# Designing a nanobody against a colicin D immunity domain

A tyrosine, with its broad ring and hydrogen-bonding hydroxyl, sits where a helix gives way to the tail of our target, a colicin D immunity protein domain-containing protein from Nitrospira sp. Nothing here is tested at the bench: all structures and binding effects are computed.

Target: MNYRTQLMKRIEALLSGQCSVEEFRENYYYYFLEEVPDDALDDDELYFFGDIQEMLDQTADDLDEEHRKHGWMSNEEYIAWVRKDLEAFLMGKYDPSGKEK

Starting nanobody: DVQLVESGGGLVQAGGSLGLSCAASGTDSILYLMGWYRQAPGKQREMVATSILDWKTIYADSAKGRFTISRDNAKNTVYLQMNSLKPEDTAVYYCNYKNLLVSSDGGDYWGQGTQVTVSS

Predicted complex (target, then binder):
Amino acid sequence: MNYRTQLMKRIEALLSGQCSVEEFRENYYYYFLEEVPDDALDDDELYFFGDIQEMLDQTADDLDEEHRKHGWMSNEEYIAWVRKDLEAFLMGKYDPSGKEK
Amino acid sequence: DVQLVESGGGLVQAGGSLGLSCAASGTDSILYLMGWYRQAPGKQREMVATSILDWKTIYADSAKGRFTISRDNAKNTVYLQMNSLKPEDTAVYYCNYKNLLVSSDGGDYWGQGTQVTVSS
């Protein structure tokens, strides 16, 4: 089982609009916590995928002012945040400027 | 197994324009990097423009302001519009595809290249 690929596919489904944040919570959150062994991922991957899982705990459709003060985000904001976090993670893994050897 | 087909190269006068295209087949993923590299005779291959998914583009300094990369995700196709061409842009242009679902060791594919020649 390639756990990295399975986690990335779930993120892909979220970002492509194939699943909602609530479906992502069911398909990603528990998969990461319950199915993926800690030793299946390197440290950078574990941190990255864990970050995506942890931010779901601070994500809701209907936010009040107190939630916003504490850094909670709407579902739409969460998707944008995941997109930026994924970009940063991938740019740390890949250098498209031509450093291939 | 990803296949890349480049088209659109040719001969053009300095100051002119060319459009390149690259169609990818054999993949269903949207998590990919596609871009254009070029290699002039006796030089190392260099990045020209890269689209990281459909979210971000990166241009080499030599391309900024003259070249525009774009994508058609429905066709898995990336385009490079090259304007204000100079003789220094003469090179073989290669399409590159990288599948971002896999580790850095896999999923890297290259087209066969298309010649661009800019005469003065």

Numbering is sequential along each chain, not by an antibody scheme. Each mutant is compared with the reference, the best design so far, and substitutions are always in the binder. The first reference is the starting nanobody, which has no reliable modelled placement on the target.

## CDR1 and its neighbouring loops

What happens with tyrosine in place of Leu33, phenylalanine in place of Ser104 and arginine in place of Asp108?

Prediction: The mutant underperforms in silico. Neither design docks convincingly, so contacts offer no explanation.

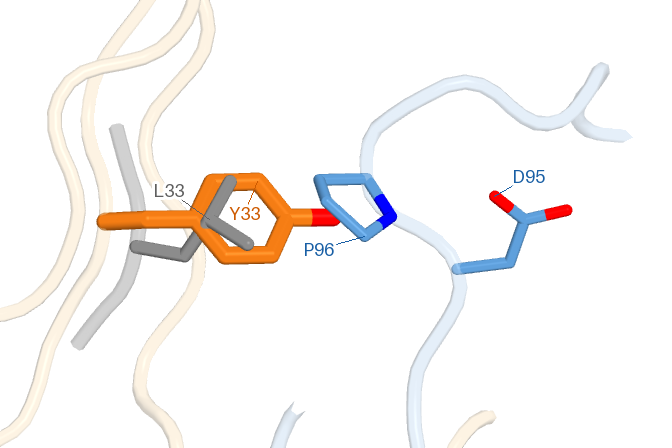
Tyrosine in place of Leu33 near target Asp95 and Pro96, with the old side chain gray, the new one orange and target residues blue. Throughout, dashed lines are the polar contacts of just the one model drawn; a bond that most other predictions lack is treated as absent in the text.

What about valine in place of Ile30 and serine in place of Ile58?

Prediction: Predicted affinity falls. Both side chains shrink, but the placement remains too uncertain to say why that matters.

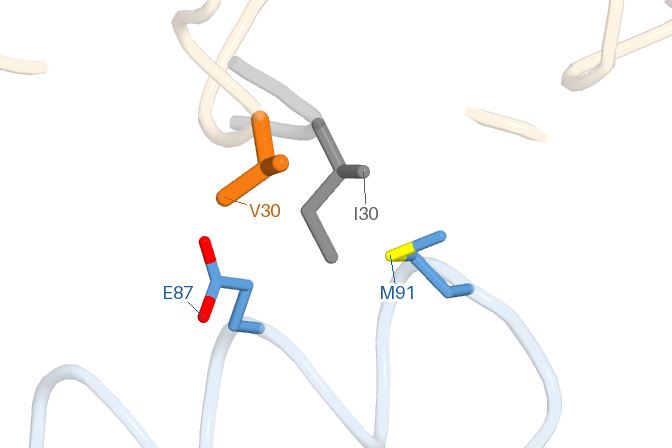
Valine in place of Ile30, with target Glu87 and Met91 and the old binder overlaid on the new pose.

How does the nanobody fare with phenylalanine in place of Ile30, tyrosine in place of Leu33 and alanine in place of Leu100?

Prediction: This trio is predicted to boost binding greatly and becomes the reference. A well-defined complex appears. Phe30 rests against target Glu12 and hydrogen-bonds to it through the backbone. Tyr33 lies against target Leu90 and Tyr94, bonding to the Leu90 backbone. Ala100 also touches Leu90, while its backbone bonds to target Arg4. Tyr33 appeared in the first mutant too, so the combination seems to matter.

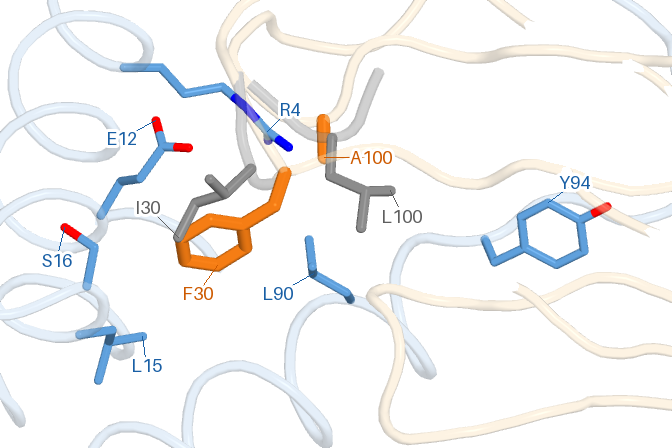
Phenylalanine in place of Ile30 and alanine in place of Leu100, with target Arg4, Glu12, Leu90 and Tyr94.

What follows from proline in place of Tyr33 and histidine in place of Ile52?

Prediction: The pair is predicted to impair binding severely, and the docking becomes unreliable. Proline lacks Tyr33's aromatic ring and hydroxyl, while histidine is more polar than the isoleucine that lay against target Leu90 and Met91. Either could be responsible.

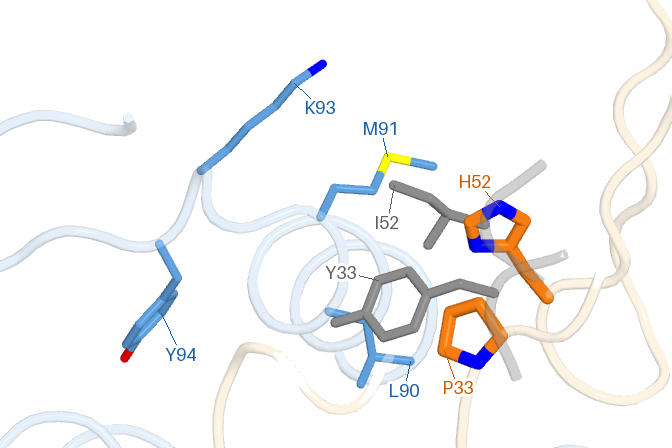
Proline in place of Tyr33 and histidine in place of Ile52, with target Leu90, Met91 and Tyr94.

## CDR3 and the target's helices and tail

What comes of isoleucine in place of Lys98 and leucine in place of Val102?

Prediction: The mutant outperforms in silico, and both substitutions carry forward. Lys98 had no stable partner, whereas Ile98 nestles against target Tyr94, Gly98 and Lys99, plausibly giving the tail a nonpolar support. Leu102 keeps the backbone bond to target Arg4. Binder Tyr33 gains a hydrogen bond to target Glu100.

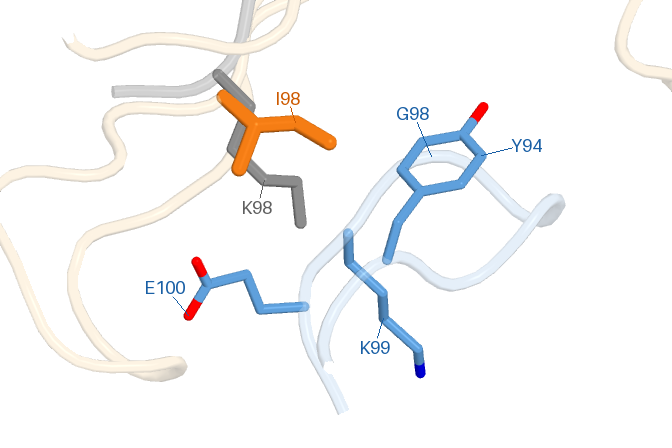
Isoleucine in place of Lys98, with target Tyr94, Gly98, Lys99 and Glu100.

How about threonine in place of Ser29, leucine in place of Ile52 and isoleucine in place of Leu101?

Prediction: Predicted affinity falls sharply. Thr29 and Leu52 keep their predecessors' partners, but Ile101 trades Leu101's backbone bonds with target Thr5 for one to Arg4. Branching next to the backbone may disturb that pairing. Binder Leu31 also leaves target Met8, and Tyr33 loses target Glu100.

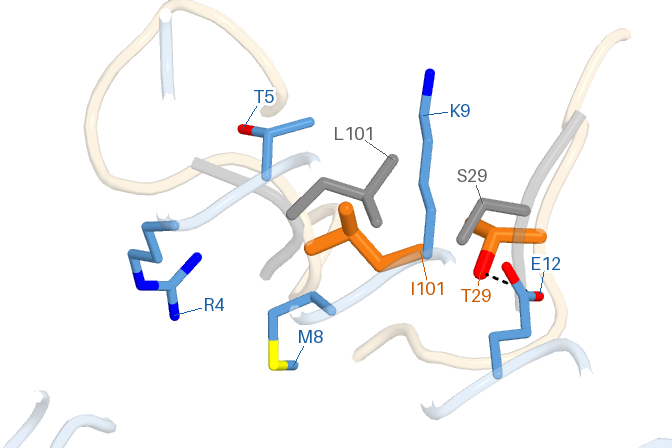
Isoleucine in place of Leu101 and threonine in place of Ser29, with target Arg4, Thr5, Met8 and Glu12.

What is the effect of leucine in place of Ile58 and asparagine in place of Ser103?

Prediction: These are predicted to diminish binding. Leu58 still covers target Met91 and Tyr94, and position 103 only grazes the target either way. The cost may lie at the tail, where binder Tyr33 and Tyr37 lose hydrogen bonds to target Glu100 and Pro96, respectively.

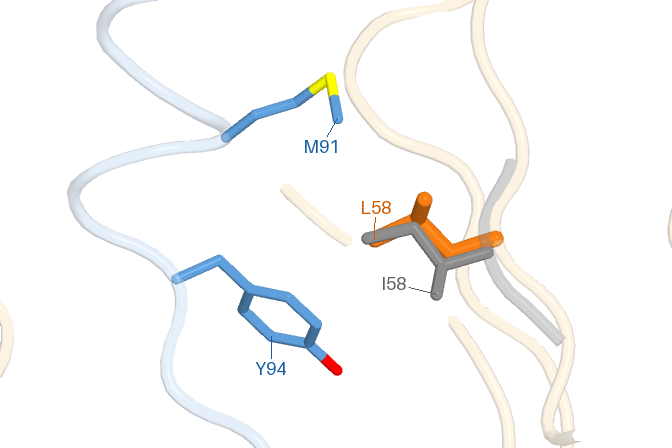
Leucine in place of Ile58, with target Met91 and Tyr94.

Where do asparagine in place of Ser29 and histidine in place of Phe30 lead?

Prediction: The mutant underperforms badly in silico. Asn29 drops serine's hydrogen bond to target Glu12. His30 bonds to that glutamate, yet the binder shifts, losing the same Leu31 and Tyr33 contacts as the Ile101 mutant. A small hydroxyl beside a nonpolar ring may fit this helix better.

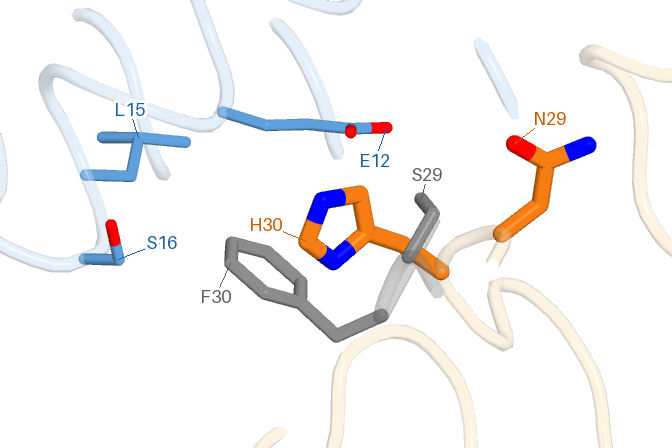
Histidine in place of Phe30 and asparagine in place of Ser29, with target Glu12, Leu15 and Ser16.

## Around CDR2

What results from glutamate in place of Ile52, phenylalanine in place of Ile58 and tryptophan in place of Leu102?

Prediction: Predicted affinity drops steeply, and no credible complex remains. A charge where Ile52 met target Leu90 and Met91 is probably costly, though either new ring could also crowd the interface.

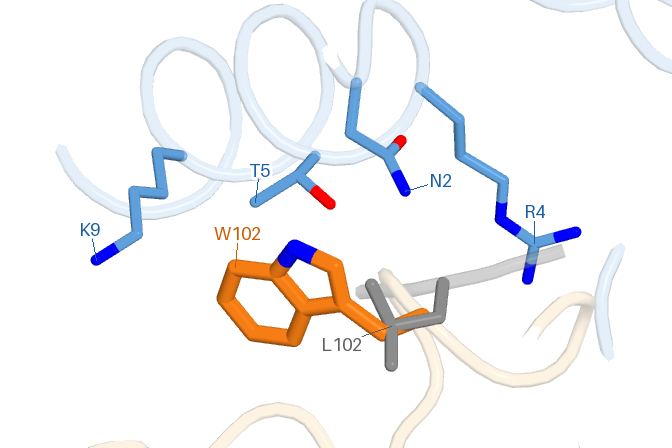
Tryptophan in place of Leu102, overlaid on the earlier pose, with target Asn2, Arg4, Thr5 and Lys9.

What about valine in place of Ile52 with asparagine in place of Ser103?

Prediction: The combination is predicted to impair binding. Val52 still reaches target Leu90 and Met91, but the tail bonds of binder Tyr33 and Tyr37 break as in the earlier Asn103 mutant, casting suspicion on the asparagine.

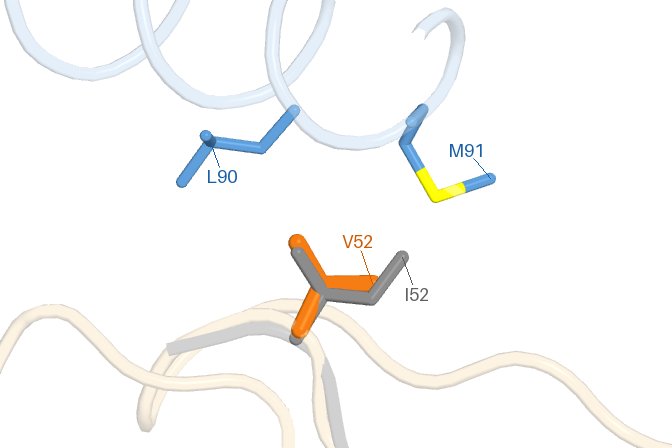
Valine in place of Ile52, with target Leu90 and Met91.

How does leucine in place of Ile58 fare alongside asparagine in place of Asp108?

Prediction: Predicted affinity falls a long way. Leu58 again keeps target Met91 and Tyr94, and position 108 merely skims the tail before and after. Binder Tyr33 loses target Glu100, and Tyr37 loses target Ser97. Removing an acid near the tail's lysines may hurt, but the contacts hardly explain so large a drop.

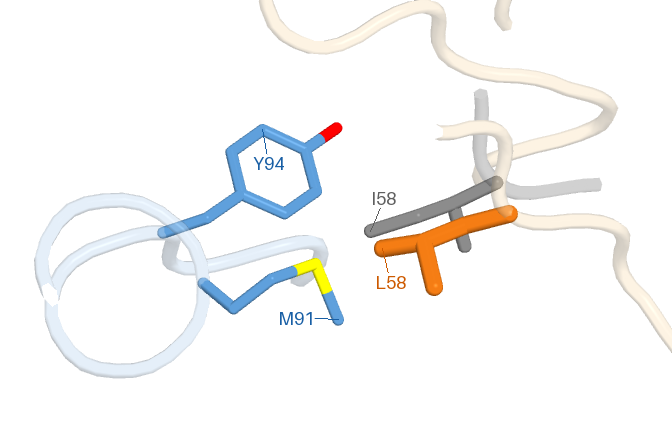
Leucine in place of Ile58, with target Met91 and Tyr94.

And valine in place of Ile52 with proline in place of Asp54?

Prediction: This pair is predicted to improve binding and becomes the reference. Val52 retains target Leu90 and Met91, while position 54 has no lasting contact in either form. Binder Leu53 newly touches target Glu87. Proline may stiffen CDR2 helpfully, though it is never tried alone.

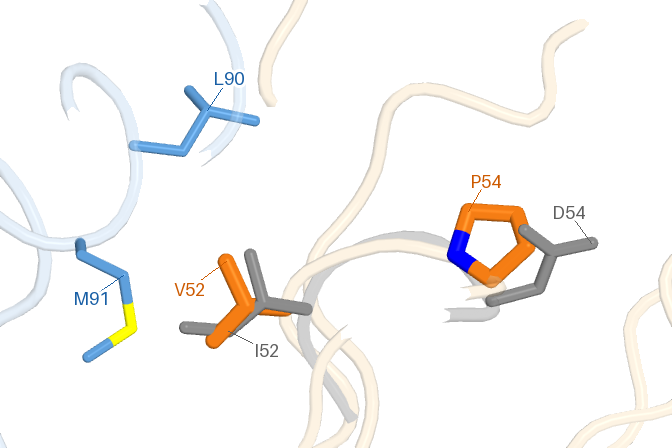
Valine in place of Ile52 and proline in place of Asp54, with target Leu90 and Met91.

## The edges of the site

What happens with tryptophan in place of Asp28, glutamine in place of Trp55 and glutamine in place of Ser103?

Prediction: The mutant underperforms heavily in silico and cannot be placed reliably. In the reference, Asp28 forms a salt bridge with target Lys9, Trp55 leans on target Arg83 and Leu86, and Ser103 hydrogen-bonds to target Glu45. Their separate contributions are unknown.

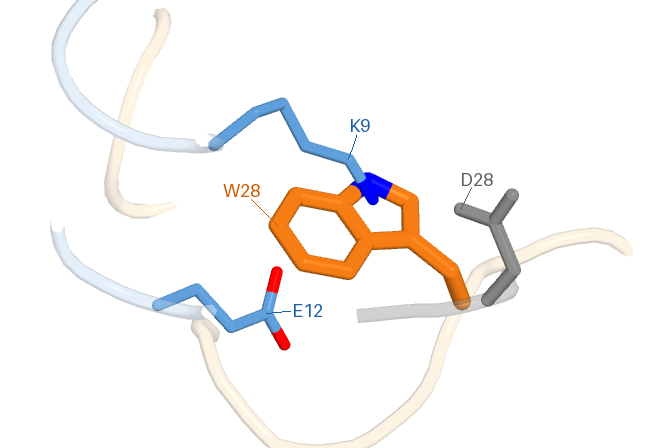
Tryptophan in place of Asp28, overlaid on the earlier pose, with target Lys9 and Glu12.

What do lysine in place of Ala100 and tryptophan in place of Leu101 do?

Prediction: They are predicted to diminish binding greatly. The binder shifts, and the backbone bonds to target Arg4 and Thr5 disappear. Lys100 now meets target Tyr94, while Trp101 sits by target Leu90 and Lys93. The larger side chains probably cannot fit the original arrangement.

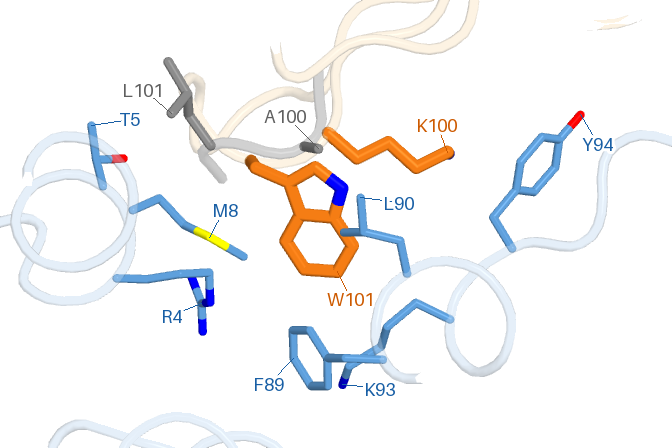
Tryptophan in place of Leu101 and lysine in place of Ala100, with target Arg4, Thr5, Leu90, Lys93 and Tyr94.

What about tyrosine in place of Ser104 and histidine in place of Asp108?

Prediction: Predicted affinity falls. Ser104 touched target Glu100, whereas Tyr104 bonds to the backbone of target Asp95. His108 reaches that glutamate, which Asp108 did not, but binder Tyr33 loses it. The new contacts apparently fail to compensate.

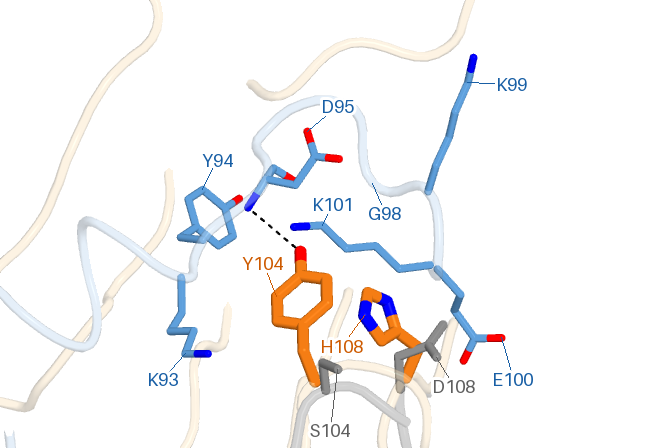
Tyrosine in place of Ser104 and histidine in place of Asp108, with target Asp95 and Glu100.

What follows from glutamate in place of Leu53, tyrosine in place of Ile58 and aspartate in place of Ser103?

Prediction: The set is predicted to impair binding drastically, leaving no dependable docking. Leu53 lay against target Leu86, Glu87 and Leu90, and Ser103 bonded to target Glu45, so both new acids risk repulsion. Tyr58 may also be too bulky beside target Met91 and Tyr94.

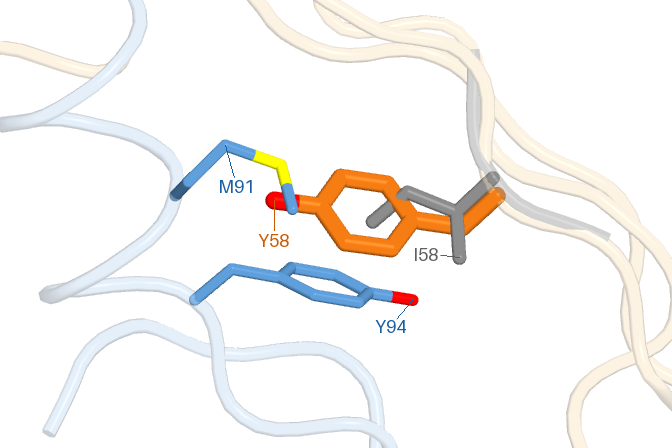
Tyrosine in place of Ile58, overlaid on the earlier pose, with target Met91 and Tyr94.

## The whole interface

The best design carries Phe30, Tyr33, Val52, Pro54, Ile98, Ala100 and Leu102, and far outperforms the start in silico.

Final nanobody: DVQLVESGGGLVQAGGSLGLSCAASGTDSFLYYMGWYRQAPGKQREMVATSVLPWKTIYADSAKGRFTISRDNAKNTVYLQMNSLKPEDTAVYYCNYINALLSSDGGDYWGQGTQVTVSS

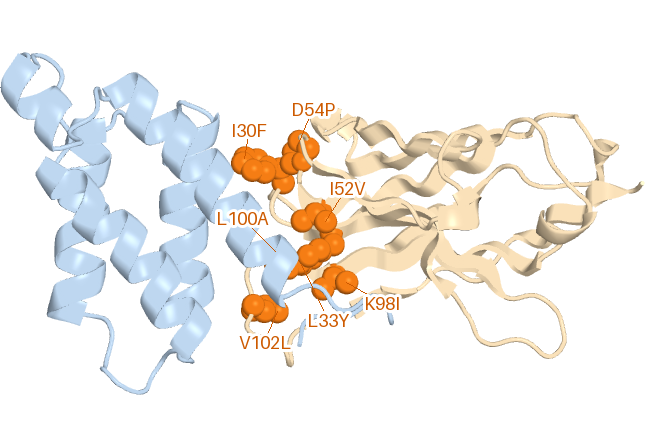
The final complex, with the target pale blue, the binder pale orange and changed side chains as orange spheres.

The predictions favor nonpolar cover for target Leu90, Met91 and Tyr94, supplied by binder Tyr33, aliphatic residues at 52, 53, 58 and 98, and a small Ala100. Binder Trp55 and Lys56 extend this face to target Arg83 and Glu87.

Along the target's first helix, they favor binder Asp28 opposite Lys9, Ser29 and Phe30 at Glu12, and CDR3 backbone bonds to Arg4 and Thr5, with leucine at 101. At the tail, they favor hydrogen bonds from binder Tyr33 and Tyr37; once formed, the bond to target Glu100 is lost in every poorer mutant that still docks.

They argue against polar residues at binder position 52, acids facing target glutamates, extra bulk at 58, 100 or 101, and replacing Ser103 or Asp108. Because substitutions always come in groups, these preferences remain inferences.